The target was a thioesterase superfamily protein from Nostocales.

Target sequence: MNFELVSLQLQVRPNDLDSFGHVNNATVLEYLETGRWHWLKQHNLQGKQKILPVVARIEVNYRKEIILENVMIHTKLESDKKASNYQANFWQSIEIIKEGNPLVAVEARIKLVFIDSTKRTLRTLQEFLEGANDNTLTT

Starting nanobody (VHH) binder, numbered sequentially along the chain: QLQLVESGGGLVQAGGSLRLSCTASGSVYREGWFRQGPGKEREFVAVIYVSNGVTYYVDSVKGRFTISRDNAKNTLYLQMNSLKSEDTAVYYCAARTYGPDRREYWGKGTRVTVSS

The predicted pose of the binder on its target:
Amino acid sequence: MNFELVSLQLQVRPNDLDSFGHVNNATVLEYLETGRWHWLKQHNLQGKQKILPVVARIEVNYRKEIILENVMIHTKLESDKKASNYQANFWQSIEIIKEGNPLVAVEARIKLVFIDSTKRTLRTLQEFLEGANDNTLTT
Amino acid sequence: QLQLVESGGGLVQAGGSLRLSCTASGSVYREGWFRQGPGKEREFVAVIYVSNGVTYYVDSVKGRFTISRDNAKNTLYLQMNSLKSEDTAVYYCAARTYGPDRREYWGKGTRVTVSS
Repeated sequence: MNFELVSLQLQVRPNDLDSFGHVNNATVLEYLETGRWHWLKQHNLQGKQKILPVVARIEVNYRKEIILENVMIHTKLESDKKASNYQANFWQSIEIIKEGNPLVAVEARIKLVFIDSTKRTLRTLQEFLEGANDNTLTT
Repeated sequence: QLQLVESGGGLVQAGGSLRLSCTASGSVYREGWFRQGPGKEREFVAVIYVSNGVTYYVDSVKGRFTISRDNAKNTLYLQMNSLKSEDTAVYYCAARTYGPDRREYWGKGTRVTVSS
């Protein structure tokens, strides 16, 4: 199964700005999360499931300040064969338009793990991807 | 290495039309056109985001230029209508890749000359 990179346009709100008129670092993480929810929706993985994605690690590079403007959030599931069967690594970025030029303002790598909501045990990425539409009572 | 190959430049009369093409050798998430006129710095013209089709244009070309993409052919287009002499420039295709080797790539450019 091959998953596409998904992009989301988002308008910064005045309430997202700090006293210097910039989006603060914590709000950037919320934008990235919104991008991942959009990615799930576009791939029909945004359902009520027994297996829940949980963030295990966030790595972020803040390259440019974001102000009251539109941003473009990019989300891609990485295809690393060396990755554990129990994790997903997402590449994400946020782009802005400054003086007509598209620029990368934020780059991030997000590691997700998957937890059975009832048993609270670790599940594989493949089990998560397959479970959204199956409704199976597999044990 | 991503390769970008532009085509479609040439000589055209003012008021005329021209269509530029750019074929990419690999996957990209953002593609655009930049131009450099005689004695000027390179300037942004238009960009398209591959995933959702959102576009941005510099104000001077809005309503005259249309950026588009054929995803099956991995080919970027710029339809230039109502051309003006100030549109005379070398037009460069640019693209950004994703993943561990994410970077900006540029084509060699194609010349557009608009005669008055």

Nothing was measured in a laboratory, and every structure and outcome here is a computed prediction.

The first candidate carried V54→I in the binder, and the predicted verdict was essentially unchanged binding. Valine had rested against M72 on a strand of the target, and isoleucine, one carbon larger, kept that contact while also reaching the target's Q9. The extra reach brought no evident benefit, so the starting design remained the running best.

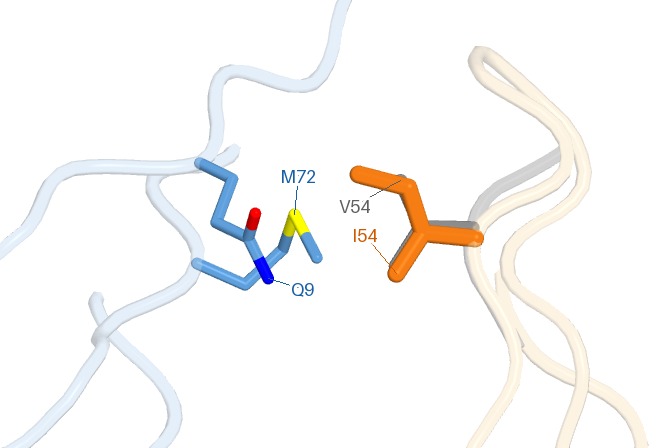
V54→I beside target Q9 and M72, with the old side chain in gray, the new one in orange and the target's residues in blue. Here and below, any dashes link polar atoms that lie close in one sampled model; the discussion ignores those that don't recur across predictions.

Bearing Y29→K, the binder was predicted to bind far less strongly. The tyrosine had lain against the target's L5, H74, W91 and E95 and made a hydrogen bond to E95. Lysine could in principle pair with that glutamate, yet the candidate could not be placed reliably on the target. A flexible, charged chain was probably a poor substitute for a broad ring.

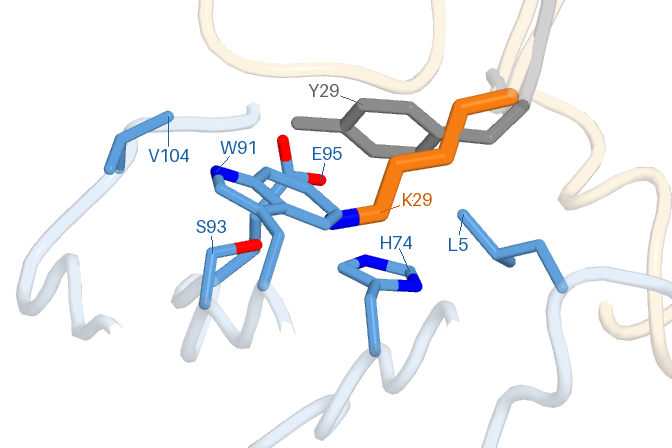
Y29→K laid onto the earlier design's pose, near target L5, H74, W91 and E95.

Computed scoring of Y29→N placed it far below the running best. Asparagine can donate a hydrogen bond, but it is much shorter than tyrosine, and no dependable binding arrangement emerged. It likely could not both cover the target's L5 and W91 and reach E95.

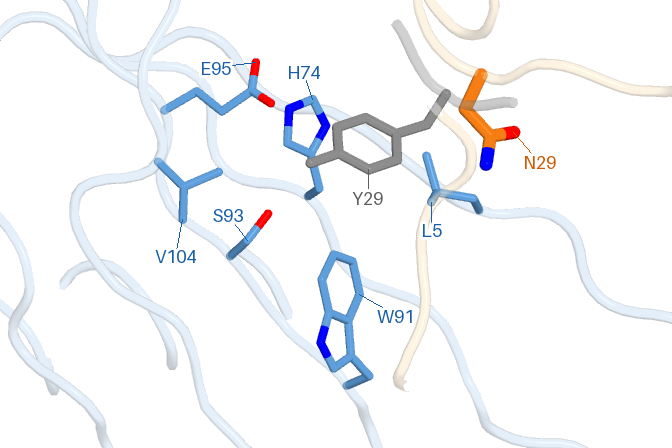
Y29→N with target L5, H74, W91, S93, E95 and V104.

Once Y29→K/R30→K was made, the modelled interaction was severely undermined. The binder's R30 had formed a salt bridge with target E95 and leaned on target P102. Lysine preserved the charge there, but the binder's placement became uncertain. Since Y29→K alone had already caused a large loss, this candidate said little about position 30.

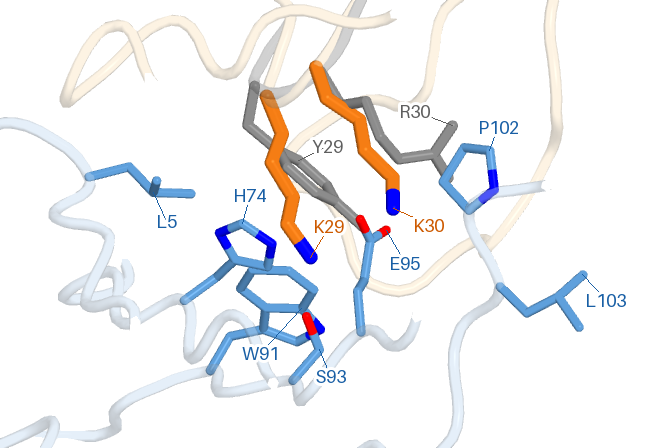
Y29→K/R30→K overlaid on the earlier pose, with target H74, W91, E95 and P102.

Introduced into the binder, Y49→L gave a predicted affinity that was badly compromised. Y49 had covered the target's M72 and H74 while making its own hydrogen bond to E95. Leucine is hydrophobic but has neither a flat ring nor a hydroxyl, and losing either could explain why no convincing complex formed.

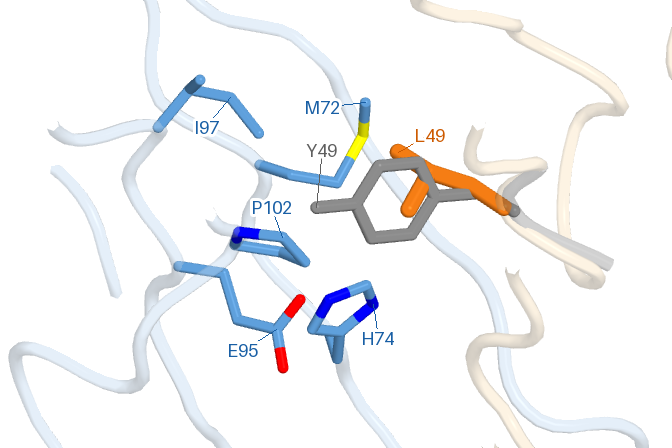
Y49→L superimposed on the earlier pose, near target M72, H74 and E95.

Y29→S/R30→K/V54→M in the binder was expected to lower affinity sharply. The edits removed the ring beside the target's L5 and W91, altered the salt-bridge partner of E95 and lengthened the side chain facing M72. The new contacts were too uncertain to read. Loss of Y29 was a plausible cause, given the single edits there, but its share could not be separated.

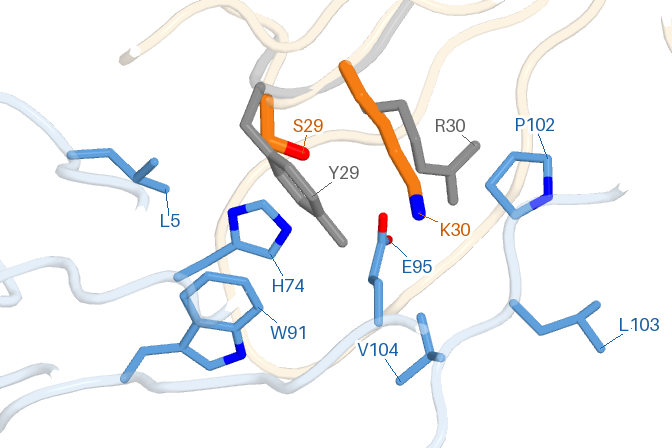
Y29→S/R30→K laid onto the earlier pose, with target L5, W91, E95 and P102.

The predicted verdict on Y56→R/G99→Q was greatly reduced binding. The binder's Y56 had hydrogen-bonded to target Q9 and rested on I97, while its G99 only grazed target W91. The candidate found no well-defined position on the target. A new charge at 56 or a side chain where glycine had none might each have been disruptive.

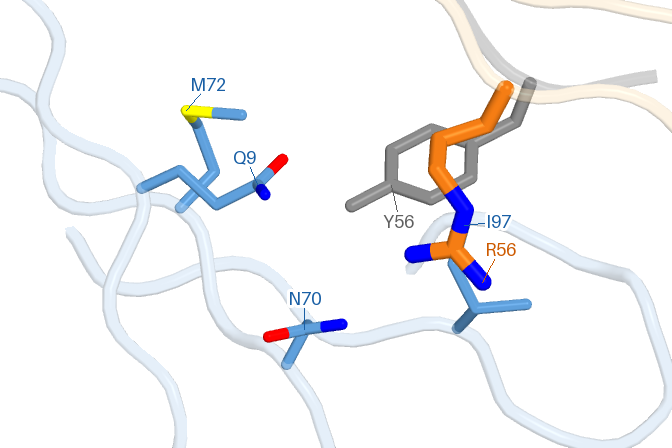
Y56→R with target Q9, N70, M72 and I97.

Bearing N52→Y/Y56→N, the binder was modelled as binding much less strongly. Its N52 had made a hydrogen bond to the backbone of target S7, a contact that depends on close, well-aligned approach. A bulky ring may have fitted poorly there, while shortening residue 56 put the contacts with target Q9 and I97 at risk. Without a trustworthy structure, neither explanation could be singled out.

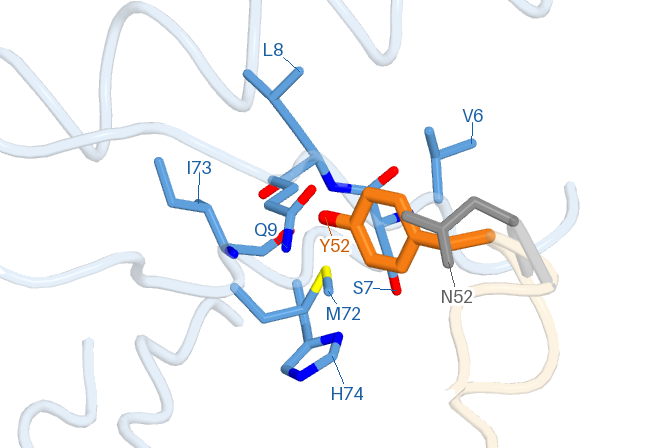
N52→Y overlaid on the earlier pose, near target V6, S7, L8 and Q9.

Computed scoring of R96→N placed it above the running best. Arginine had touched the target's V104, whereas asparagine made no lasting contact. Elsewhere, the binder's Y98 settled against target H74 and gained hydrogen bonds to the backbone of H74 and S93. In exchange, the binder's Y29, R30 and F44 lost packing against target W91, E95 and P102, respectively. The smaller residue may have allowed a shift that seated Y98 better. This candidate became the running best.

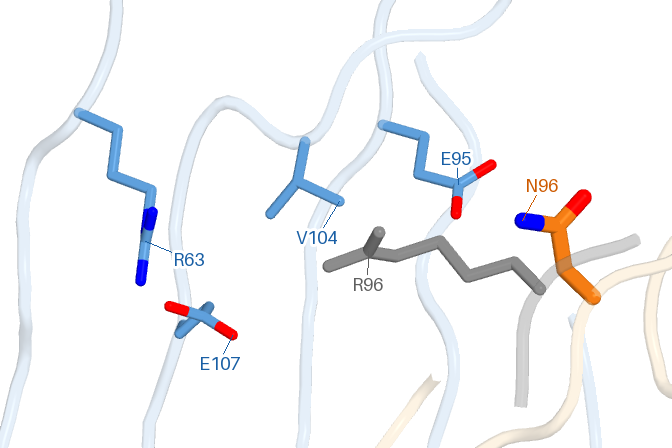
R96→N with target R63, E95, V104 and E107.

Once N52→G/Y98→F was made on that background, the predicted interaction was greatly weakened. Glycine gave up the hydrogen bond to the backbone of target S7. Phenylalanine still lay among the target's L5, H74, K76, W91 and S93, and even reached Q92, but the hydrogen bonds to H74 and S93 were gone. Because the ring's packing survived, the lost polar contacts were the likelier cause, though the cost could not be divided between the edits.

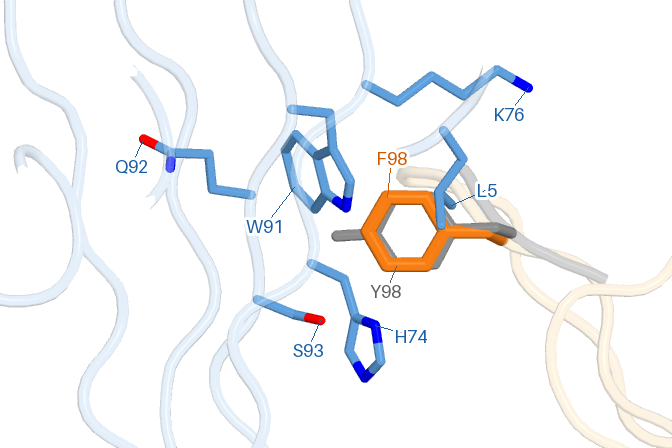
Y98→F among target L5, H74, K76, W91, Q92 and S93.

Introduced together, R30→Y/N52→R/Y56→I gave a computed affinity that was heavily compromised. The original side chains had supplied a salt bridge to target E95 and hydrogen bonds to S7 and Q9. Tyrosine lacks the positive charge for that bridge, arginine is much longer than asparagine, and an isoleucine side chain cannot hydrogen-bond. Any of these might have left the binder without a settled position.

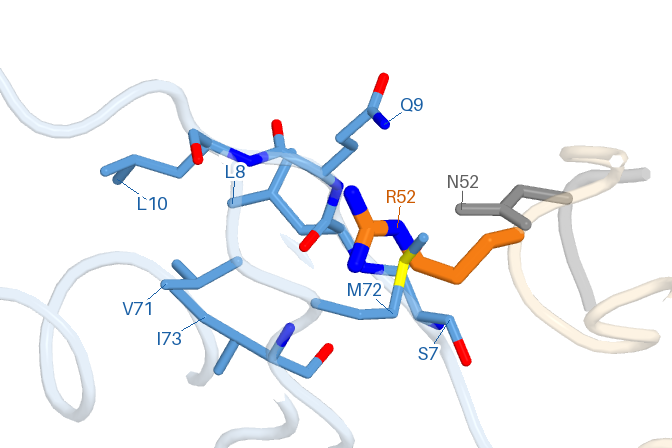
N52→R superimposed on the earlier pose, near target S7, L8, Q9 and M72.

R30→Y/N52→L/Y56→F in the binder was expected to lower affinity steeply. Leucine and phenylalanine roughly preserved the sizes at 52 and 56, but lacked the polar groups that had met target S7 and Q9. The complex was again unresolved. Both this candidate and the previous one lost the charge facing target E95, a possible common cause that neither isolated.

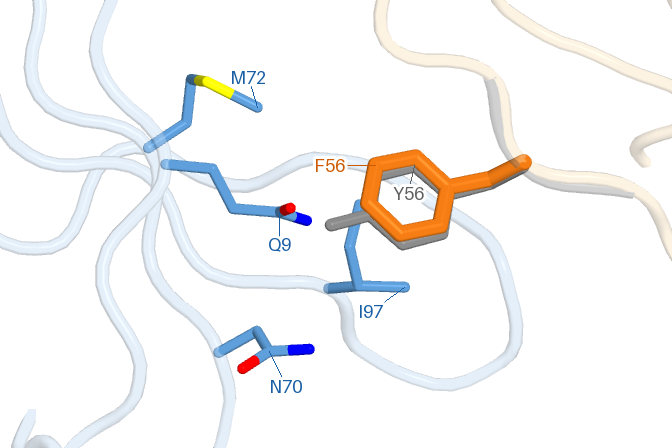
Y56→F laid onto the earlier pose, with target Q9, N70, M72 and I97.

The computed verdict on V54→I, now in the binder carrying N96, was about the same binding. Here valine already touched both Q9 and M72 of the target, and isoleucine did likewise. The position appeared to accept either branched hydrophobic residue, and the running best stayed as it was.

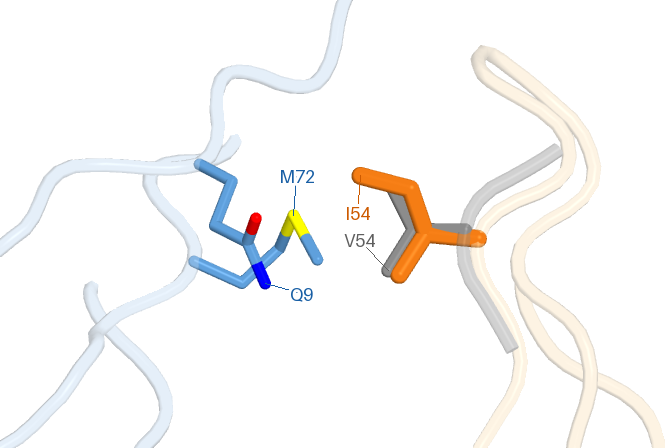
V54→I next to target Q9 and M72.

Bearing Y29→L/R30→G, the binder was predicted to hold the target far less strongly. Leucine retained contact with target L5 but lost H74 and E95, and glycine lost both the E95 salt bridge and the contact with P102. The changes spread to the binder's Y98, which gave up target K76 and its hydrogen bond to the H74 backbone. Stripping target E95 of these partners probably accounted for much of the drop.

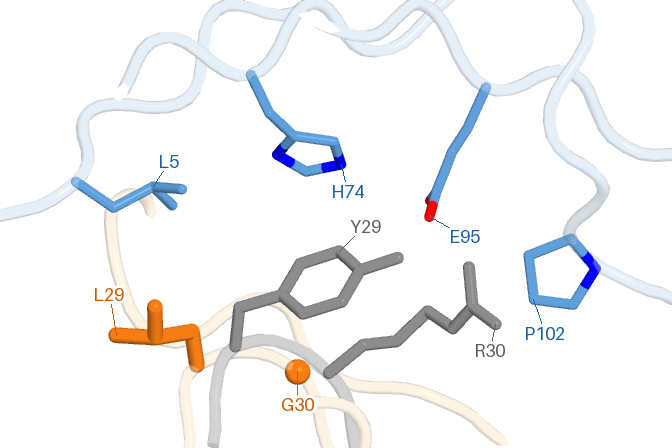
Y29→L/R30→G with target L5, H74, E95 and P102.

Scoring of E31→Q/V54→I/R102→A placed its predicted binding above the running best. The binder's R102 had formed a salt bridge with target E107 but also sat near the positive charge of target R63, and alanine removed both interactions. Binder residue 31 had no persistent target contact before or after, I54 kept valine's partners, and the binder's Y56 gained contact with target G100. Relief of repulsion may have helped, as might neutralizing residue 31, while V54→I alone had made little difference. All three edits were carried forward.

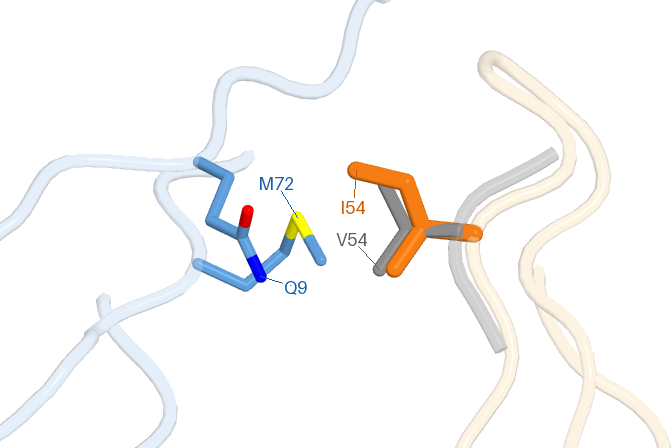
V54→I shown against target Q9 and M72.

Once S51→Y/I54→Y was made, the modelled interaction was deeply undermined. The binder's small S51 had fitted against target V6 and S7 and hydrogen-bonded to the S7 backbone, with I54 nearby on target Q9 and M72. No reliable docking resulted, perhaps because two large rings crowded a region where the binder closely approached the target's strands.

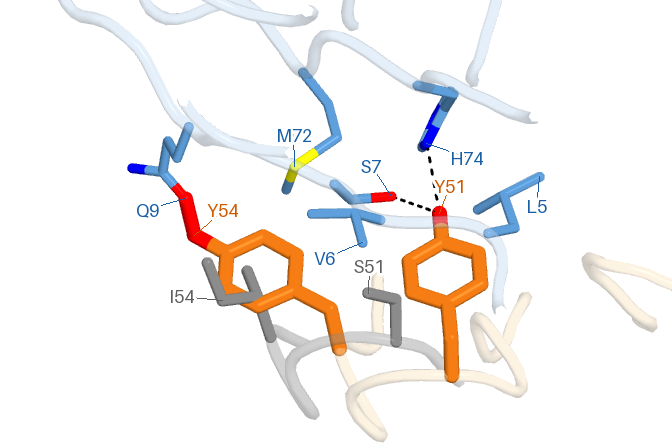
S51→Y/I54→Y with target V6, S7, Q9 and M72.

Introduced into the binder, Y56→N/N96→R gave a predicted affinity that was improved. N56 let go of target Q9 and I97 but still touched G100. The restored R96 regained target V104 and formed a salt bridge with E107, despite lying near R63. The binder's Y29, R30 and F34 gained packing on target W91, E95 and N101, respectively, while its Y49 lost some packing and Y98 lost its hydrogen bond to the target's H74 backbone.

Removing R96 had helped earlier, so context probably mattered: with the binder's R102 gone, R96 could take over target E107. Neither edit was tested alone on this background, and both entered the running best.

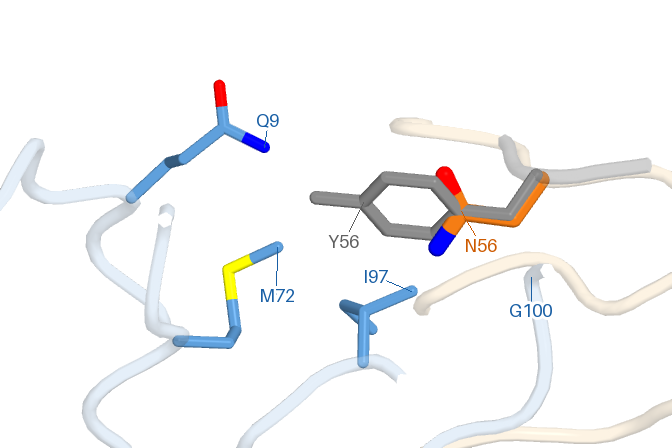
Y56→N with target Q9, M72, I97 and G100.

Y29→W/R30→S/N52→L in the binder was expected to lower affinity drastically. Tryptophan kept an aromatic surface but lacked the hydroxyl that had suited target E95, serine could not replace the salt bridge, and leucine's side chain offered no hydrogen bond to target S7. The binding geometry was indeterminate, so these remained only possible causes, and the edits were not kept.

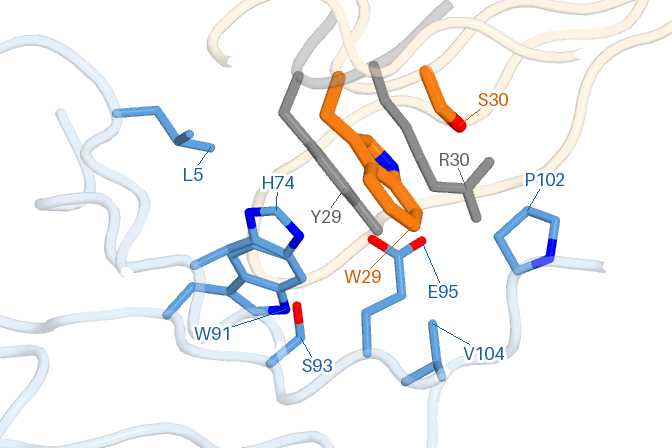
Y29→W/R30→S near target L5, H74, W91, E95 and P102.

The best design overall was the candidate produced by Y56→N/N96→R. It differed from the start by E31→Q/V54→I/Y56→N/R102→A and ranked far above it in predicted binding, with a confidently modelled interface.

Final sequence: QLQLVESGGGLVQAGGSLRLSCTASGSVYRQGWFRQGPGKEREFVAVIYVSNGITNYVDSVKGRFTISRDNAKNTLYLQMNSLKSEDTAVYYCAARTYGPDAREYWGKGTRVTVSS

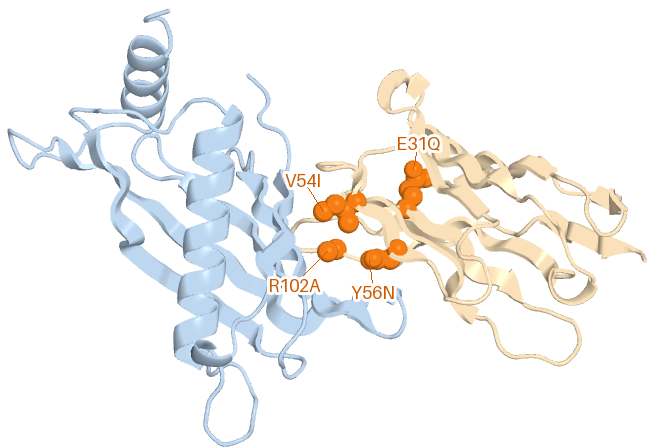
The whole final complex, with the target in pale blue, the binder in pale orange and the side chains that differ from the start as orange spheres.

Taken together, the predictions favored a binder that laid tyrosine rings across the target's strands and surrounded target E95 with polar partners. The evidence was clearest for the binder's Y29, over target L5, H74 and W91, and its Y49, over target M72 and H74. Both hydrogen-bonded to E95, and single edits at either were very costly. The better designs also kept the binder's R30 for its salt bridge to E95, its Y98 against target L5, K76 and W91, and its small, polar S51 and N52 at the backbone of target S7, although these positions were changed only in combinations.

Other binder positions allowed more freedom. Valine or isoleucine suited 54, and 56 did not need a ring in the final setting. The top-ranked design had glutamine at 31 and faced the target's R63 and E107 with arginine at 96, leaving alanine at 102. The predictions argued against combinations that put bulky side chains at binder positions 51 and 52 or removed the hydrogen bonds to the target's backbone, and above all against replacing the tyrosines that met target E95.